The nanobody studied here covers a mixed surface on a YlxR family protein from Actinomycetes: a hydrophobic patch formed by strand and helix residues, bordered by exposed backbone and an arginine-bearing loop. All structures and outcomes below come from a structural model, so they are plausible predictions that no experiment has checked.

Target: MVIRTCVGCRQRADKSTLVRVVARREGTEWSVLPDARGTLPGRGAYLHPSPECLDLAIRRRAFGRALRVEGRLTTDALGALFAQNQDQST

Starting nanobody: QVQLVESGGGLVQAGGSLRLSCAASERTLSYYNVGWFRQAPGKEREFVAAIYSGDDSTDYADSVKGRFTISRDNNKNTISLQMNSLKPEDTAVYYCAAWLTRAPPRDRSGYFHWGQGTQVTVSS

This is the structural model for those sequences.
Amino acid sequence: MVIRTCVGCRQRADKSTLVRVVARREGTEWSVLPDARGTLPGRGAYLHPSPECLDLAIRRRAFGRALRVEGRLTTDALGALFAQNQDQST
Amino acid sequence: QVQLVESGGGLVQAGGSLRLSCAASERTLSYYNVGWFRQAPGKEREFVAAIYSGDDSTDYADSVKGRFTISRDNNKNTISLQMNSLKPEDTAVYYCAAWLTRAPPRDRSGYFHWGQGTQVTVSS
């Protein structure tokens, strides 16, 4: 079991329950993108795949610090992916 | 918000073939690990096949290896399951699933998005 800290809620969790994200330069800004397989290069950060943890990470400006990038940063891709699901797990 | 819609189910004779498709509502499916699960009446939903984000590596349940092939078409934001040499025991509702966590698909402990399912019936 490998433990990581969610950059949103700051709780320690099994890495397998977290989403790895990386920064990619897109034009004049950085985009925070998910890395579901964990194979993308670069520095990564981890968070729960929930709107609450995403909002916390944004409000705390955690992505720039954790991913070691400076400048304009967008999390739009994560917001679209983490939008509320109906909790239809079986 | 990702929404998954399965298609391609139907009735087929044993030994036949069928191709299932799963389409996402947006161009977001390429970020996900995606796969197929199935559920026969009175049984638990079971893993069938997965294709992983990034490297598109694949994984299959032992019961379908050599007969089923999962593939991803990022241009159409879809995944497909080609099912050959079908057997009556393959009869089930087949569900498309997508997940962003690193949990193994057989564990099902991660956050999964599910489609509504498509019926496959294999007659003798």

Numbering is sequential along each chain, without an antibody scheme. Each round mutates the reference, the best binder so far, and is compared with it.

Round 1. What does Y31F/S53R, in CDR1 and CDR2, do?

Prediction: It ranks lower. Y31 rests on target L33, P34 and L81, while S53 grazes target A36 and R37. The mutant cannot be placed reliably, though a new arginine near R37 might be repelled.

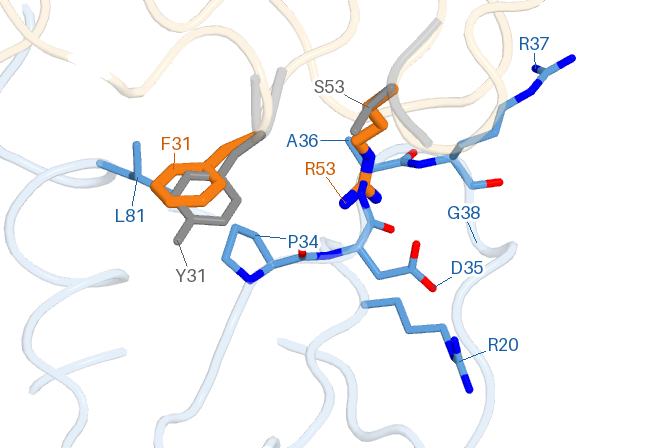
Y31F/S53R on the earlier pose near target P34, R37 and L81, with old side chains gray, new ones orange and target residues blue. These views use one predicted model apiece and draw its polar contacts as dashes; a bond that most other predictions lack is treated as absent in the text.

Round 2. How does Y31L/Y111L fare?

Prediction: Binding is expected to be reduced, and the pose is uncertain. Y111, in CDR3, lies against target P49, so both mutations remove rings from beside prolines, which often pack well with aromatics.

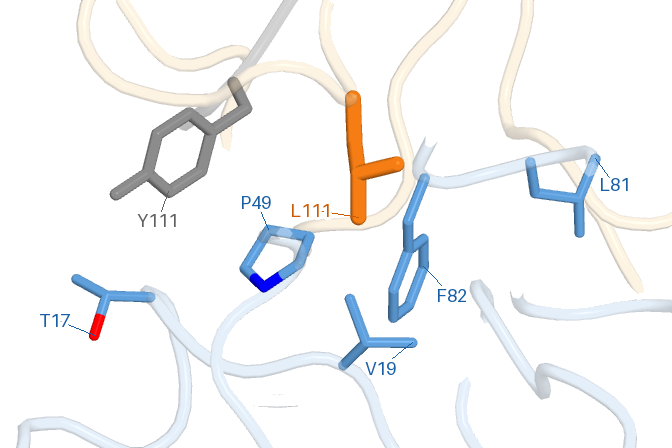
Y111L on the earlier pose, near target P49 and F82.

Round 3. What follows from G54S/L100R?

Prediction: The pair is damaging, leaving no dependable pose. G54 only brushes target T39, but CDR3's L100 sits among target V19, P34, L81 and F82, where burying a charge is probably costly.

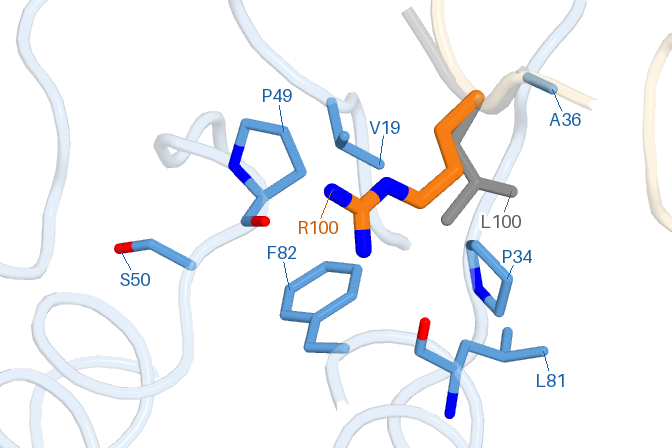
L100R on the earlier pose, near target V19, P34, L81 and F82.

Round 4. What about Y32F/F112L, in CDR1 and CDR3?

Prediction: It ranks far higher and becomes the reference. F32 still packs against target L81 but lacks the tyrosine's hydrogen bond to that backbone, which binder H113 now supplies. L112 reaches target P49, whereas F112 had no stable partner; binder Y111 leaves P49 and N33 loosens from target A36. The gain may reflect this rearrangement, and neither mutation can be credited alone.

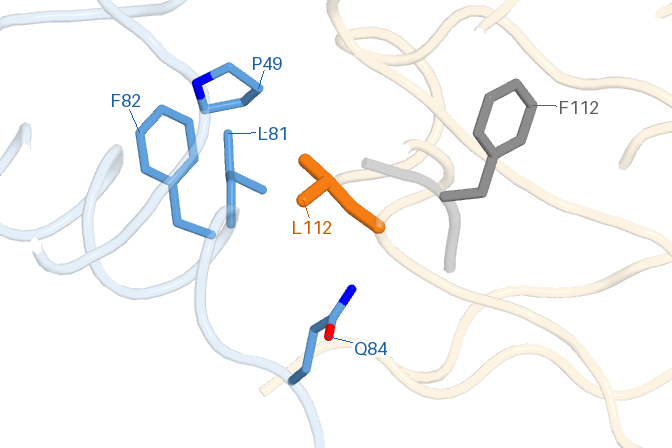
F112L near target P49 and F82, with the old binder laid onto the new pose.

Round 5. How does Y52F/A103P compare?

Prediction: Binding is sharply reduced in the model. F52 loses the tyrosine's packing on target R37, and binder T28 leaves target L81. These losses may outweigh P103's closer fit to target S16 and a new bond from binder H113 to the target's A83 backbone.

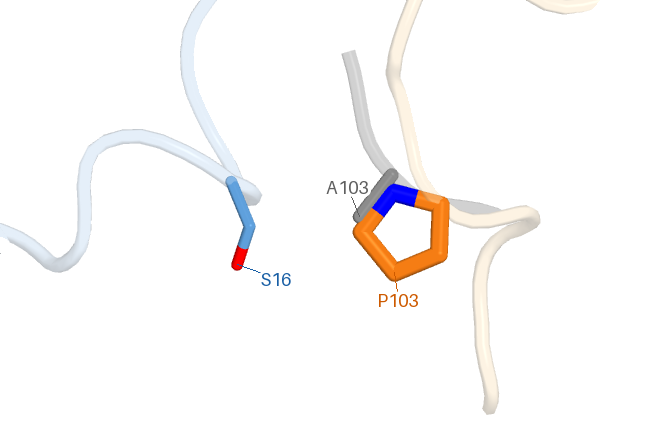
A103P beside target S16.

Round 6. What is the effect of Y31V/Y52E?

Prediction: It is expected to hurt badly, and no clear pose emerges. Valine offers target L33, P34 and L81 less surface than tyrosine. Glutamate could pair with target R37, but gives up the ring that lay against it.

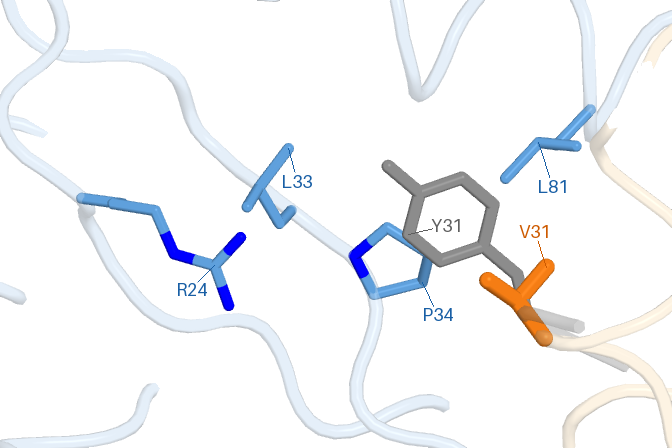
Y31V near target L33, P34 and L81.

Round 7. Where does N33L/L112H rank?

Prediction: Far lower, with its placement unresolved. Polar N33, lightly touching target A36 and R37, turns hydrophobic, while L112 on target P49 turns polar. Either could be a mismatch.

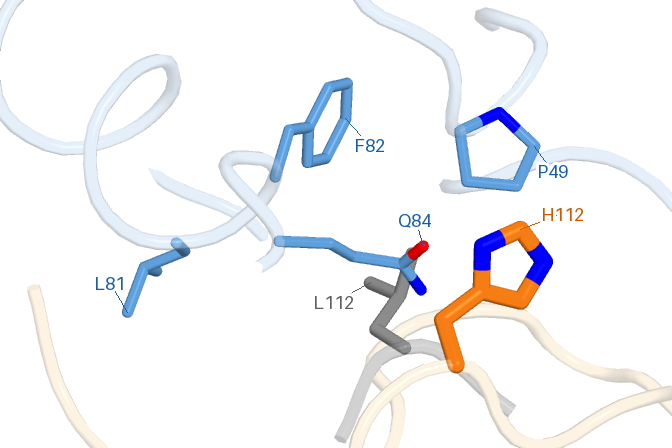
L112H on the earlier pose, near target P49 and F82.

Round 8. What happens with T28S/F32Y?

Prediction: The pair is very damaging, and the model finds no trustworthy pose. Both CDR1 residues pack on target L81 in the reference, so removing a methyl and adding a hydroxyl may disturb that nonpolar fit.

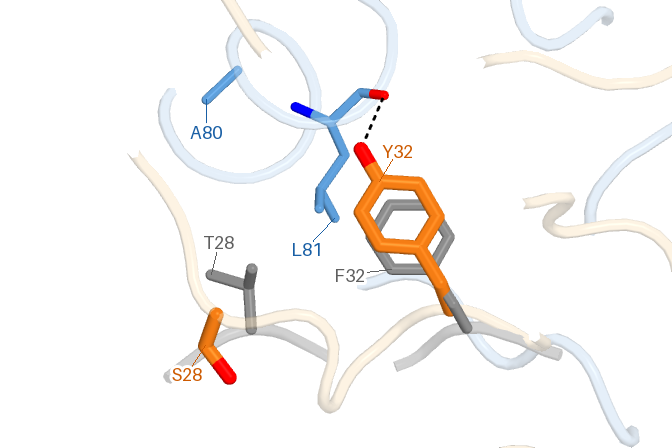
T28S/F32Y near target A80 and L81.

Round 9. How does N33V/S57Y perform?

Prediction: It ranks much lower and has no settled pose. Valine removes the amide beside target A36, and a bulky ring replaces the CDR2 serine that hydrogen-bonds to target R37. Polar contacts with this loop may matter.

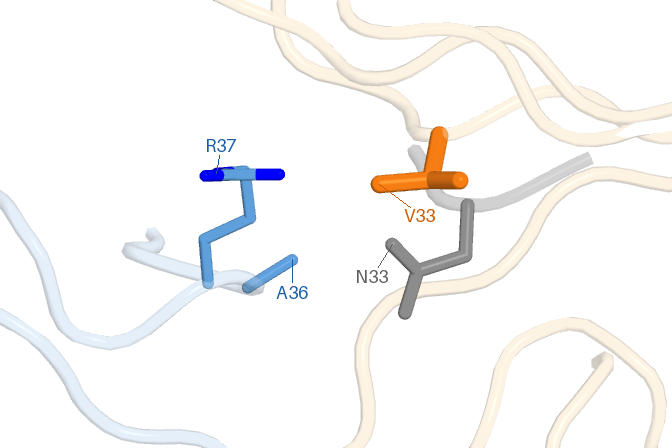
N33V near target A36 and R37.

Round 10. What does D55G/R106S, in CDR2 and CDR3, bring?

Prediction: Binding is expected to improve, and this becomes the reference. D55 only skims target R37, and G55, R106 and S106 have no lasting target partner, so the contacts do not explain the gain.

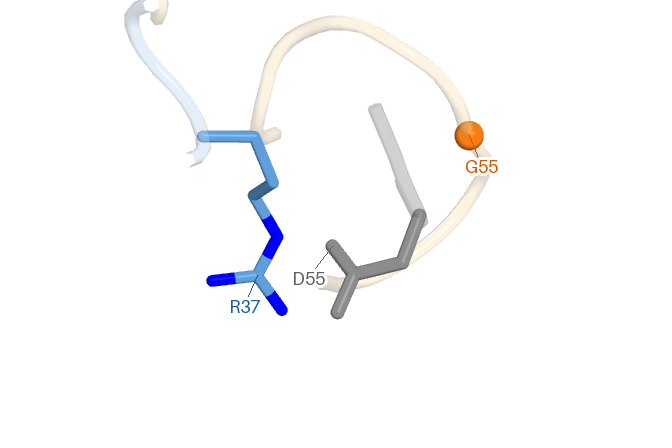
D55G beside target R37.

Round 11. What comes of N33D/T101I?

Prediction: It is expected to hurt greatly, leaving the pose in doubt. CDR3's T101 hydrogen-bonds to the target's S16 backbone and packs on T17 and L18, a setting that may suit a small polar residue better than isoleucine. D33 also adds charge near target A36.

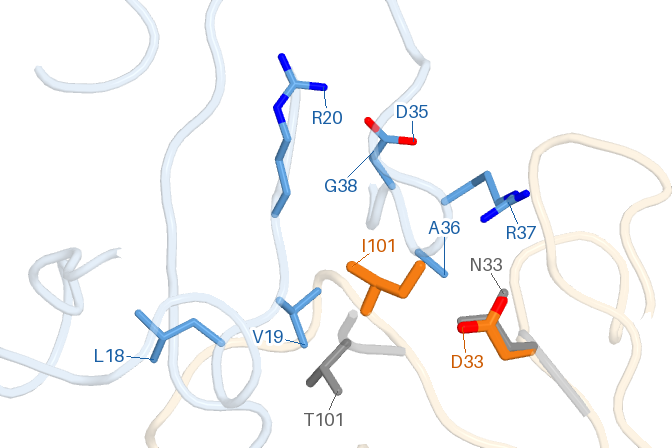
N33D/T101I on the earlier pose, near target L18, V19 and A36.

Round 12. How does Y31F/F32Y turn out?

Prediction: It ranks far lower. F31 keeps the tyrosine's partners, and Y32 regains its bond to the target's L81 backbone. Binder R27 and S53 also gain contacts, but binder V2 and T28 leave L81, and R102 stops packing on target R37. A restored hydrogen bond apparently cannot offset looser packing.

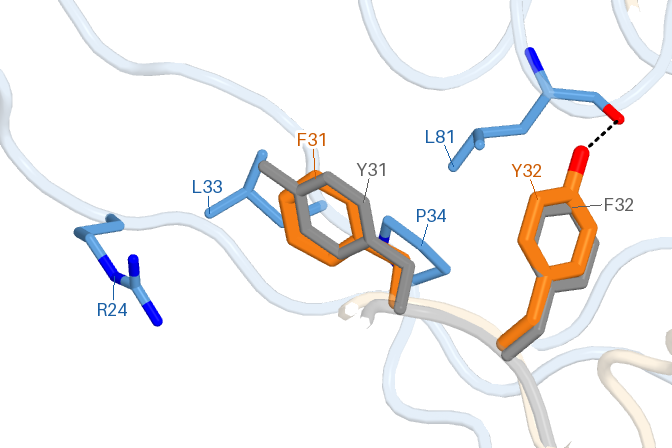
Y31F/F32Y near target L33, P34 and L81.

Round 13. What does Y31D/N33S do to CDR1?

Prediction: It is strongly damaging, with no reliable placement. Aspartate brings charge to the hydrophobic target residues L33, P34 and L81, a likely penalty, while serine shortens the side chain beside target A36.

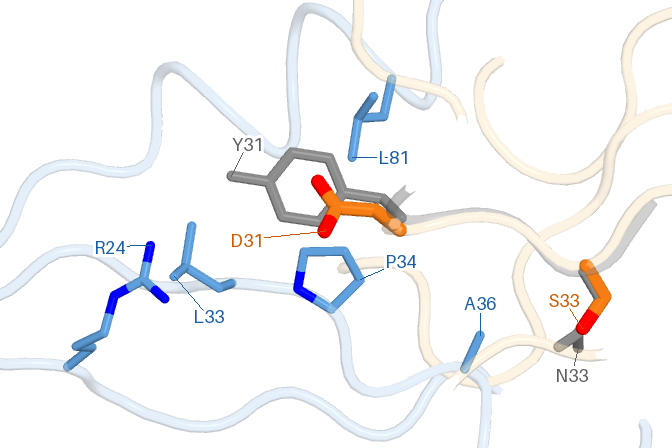
Y31D/N33S on the earlier pose, near target P34, A36 and L81.

Round 14. And T101N/R102S, in CDR3?

Prediction: Modelled binding is greatly reduced. N101 keeps the bond to the target's S16 backbone but packs on S16 in place of T17 and L18. S102 gives up arginine's packing and backbone bond at target R37, merely grazing K15, S16 and L18. The smaller footprint probably matters.

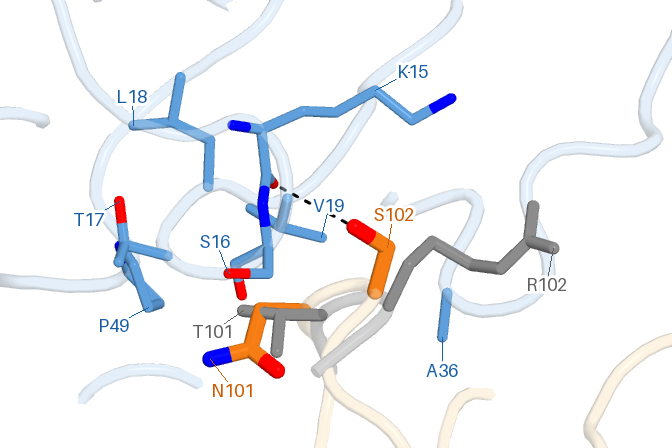
T101N/R102S near target K15, S16, T17 and L18.

Round 15. How does Y31W/S53F rank?

Prediction: Much lower. W31 retains the tyrosine's partners, F53 packs on target R37 and L40, and binder N33 engages target A36. Binder V2 leaves target L81, however, and R102 shifts from target R37 to K15. The contacts give no clear reason for so large a drop.

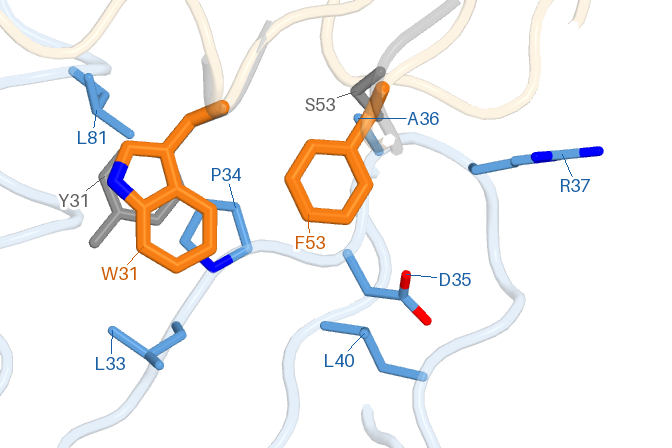
Y31W/S53F near target P34, R37, L40 and L81.

Round 16. What results from A103P/L112M?

Prediction: It is expected to hurt severely, and the pose is unclear. A103 now shares a backbone hydrogen bond with target S16, which proline, rigid and lacking an amide hydrogen, could disrupt. Methionine also replaces the leucine now resting on target F82.

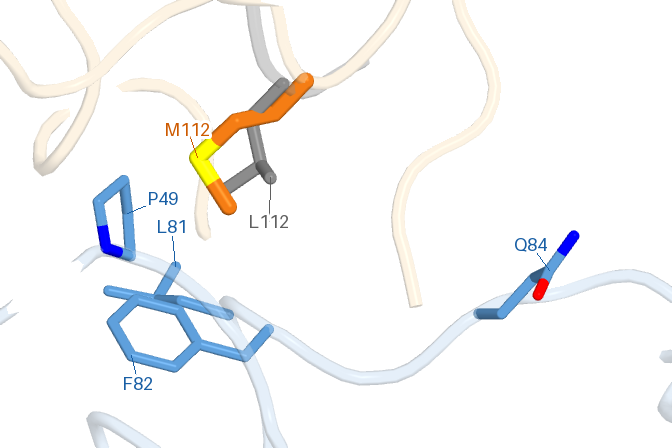
L112M near target P49 and F82.

Round 17. What is the outcome of G55D/R102Y?

Prediction: The pair is advantageous and becomes the reference. Y102 trades arginine's contacts with target R37 for packing on K15, R20, G38 and Y46, plus a backbone bond to L18. A neutral ring plausibly suits these basic surroundings. The restored D55 packs on R37 and forms a salt bridge with it, and binder N33 bonds to the target's A36 backbone, so the gain may be shared.

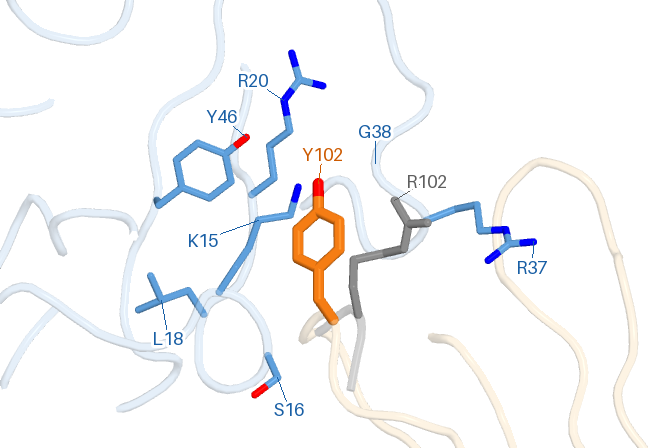
R102Y among target K15, L18, R20, G38 and Y46.

Round 18. How does T101V/H113R fare?

Prediction: It ranks far lower. Without a hydroxyl, V101 loses the bond to target S16 and the packing on L18 and P49, keeping only T17. R113 bonds to target N85 instead of the L81 backbone, and binder Q1, V2 and D55 lose packing. Both ends of CDR3 seem less well anchored.

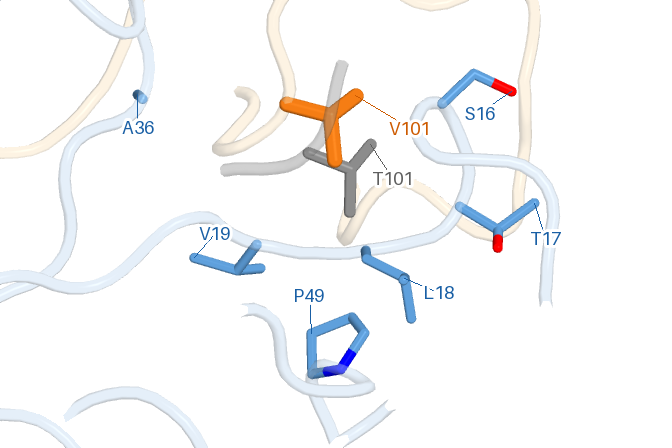
T101V near target S16, T17, L18 and P49.

Round 19. What does N33S/Y52F change?

Prediction: Expected binding is heavily reduced. S33 loses the bond to the target's A36 backbone. F52 still lies against target R37, and binder Y102 gains contacts nearby, but binder D55 and S57 lose their polar links to R37. That network may depend on the original amide, the hydroxyl, or both.

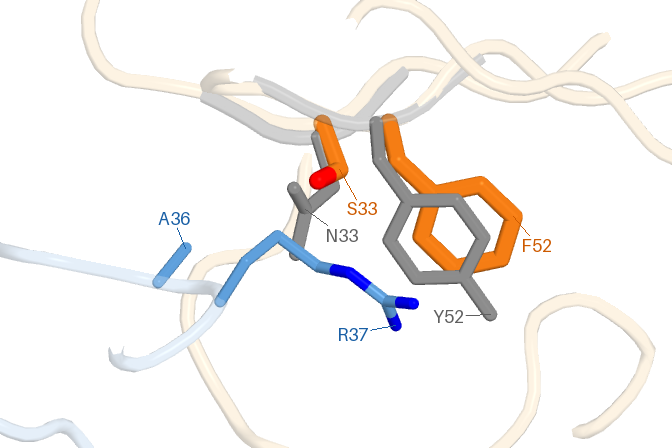
N33S/Y52F beside target A36 and R37.

The best design is that of round 17, which carries Y32F/R102Y/R106S/F112L. It ranks far higher than the start and has a confidently modelled interface.

Final nanobody: QVQLVESGGGLVQAGGSLRLSCAASERTLSYFNVGWFRQAPGKEREFVAAIYSGDDSTDYADSVKGRFTISRDNNKNTISLQMNSLKPEDTAVYYCAAWLTYAPPSDRSGYLHWGQGTQVTVSS

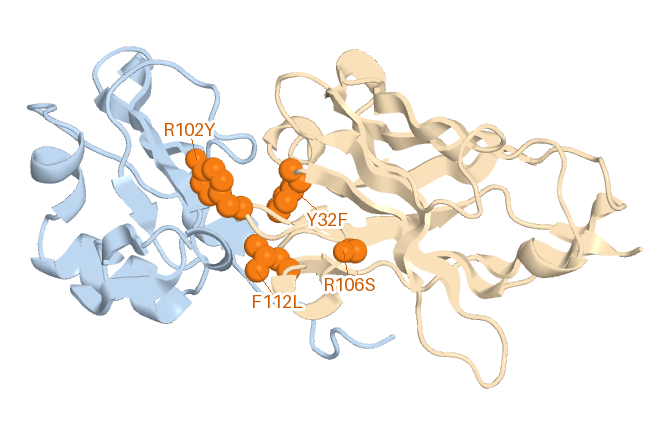
The final complex, with the target pale blue, the binder pale orange and side chains that differ from the start as orange spheres.

Because mutations always come in pairs, preferences at single positions remain inferences. The predictions favor covering the target's hydrophobic patch (V19, L33, P34, L81 and F82) with binder Y31, F32 and L100, supported by V2 and T28, while H113 bonds to the L81 backbone. Leucine is favored at binder position 112, although it has no steady contact in the final model.

Along target S16 to L18, the predictions favor hydrogen bonds from a small polar T101 and the backbones of Y102 and A103, with the Y102 ring set between target K15 and R20. The target's A36 and R37 are best met by the binder's N33 amide, Y52 ring, D55 carboxylate and S57 hydroxyl.

The predictions argue against charge on the hydrophobic patch, tyrosine at binder position 32 and proline at 103. Every variant replacing Y31, N33, Y52 or T101 also ranks lower, even when the replacement is chemically similar.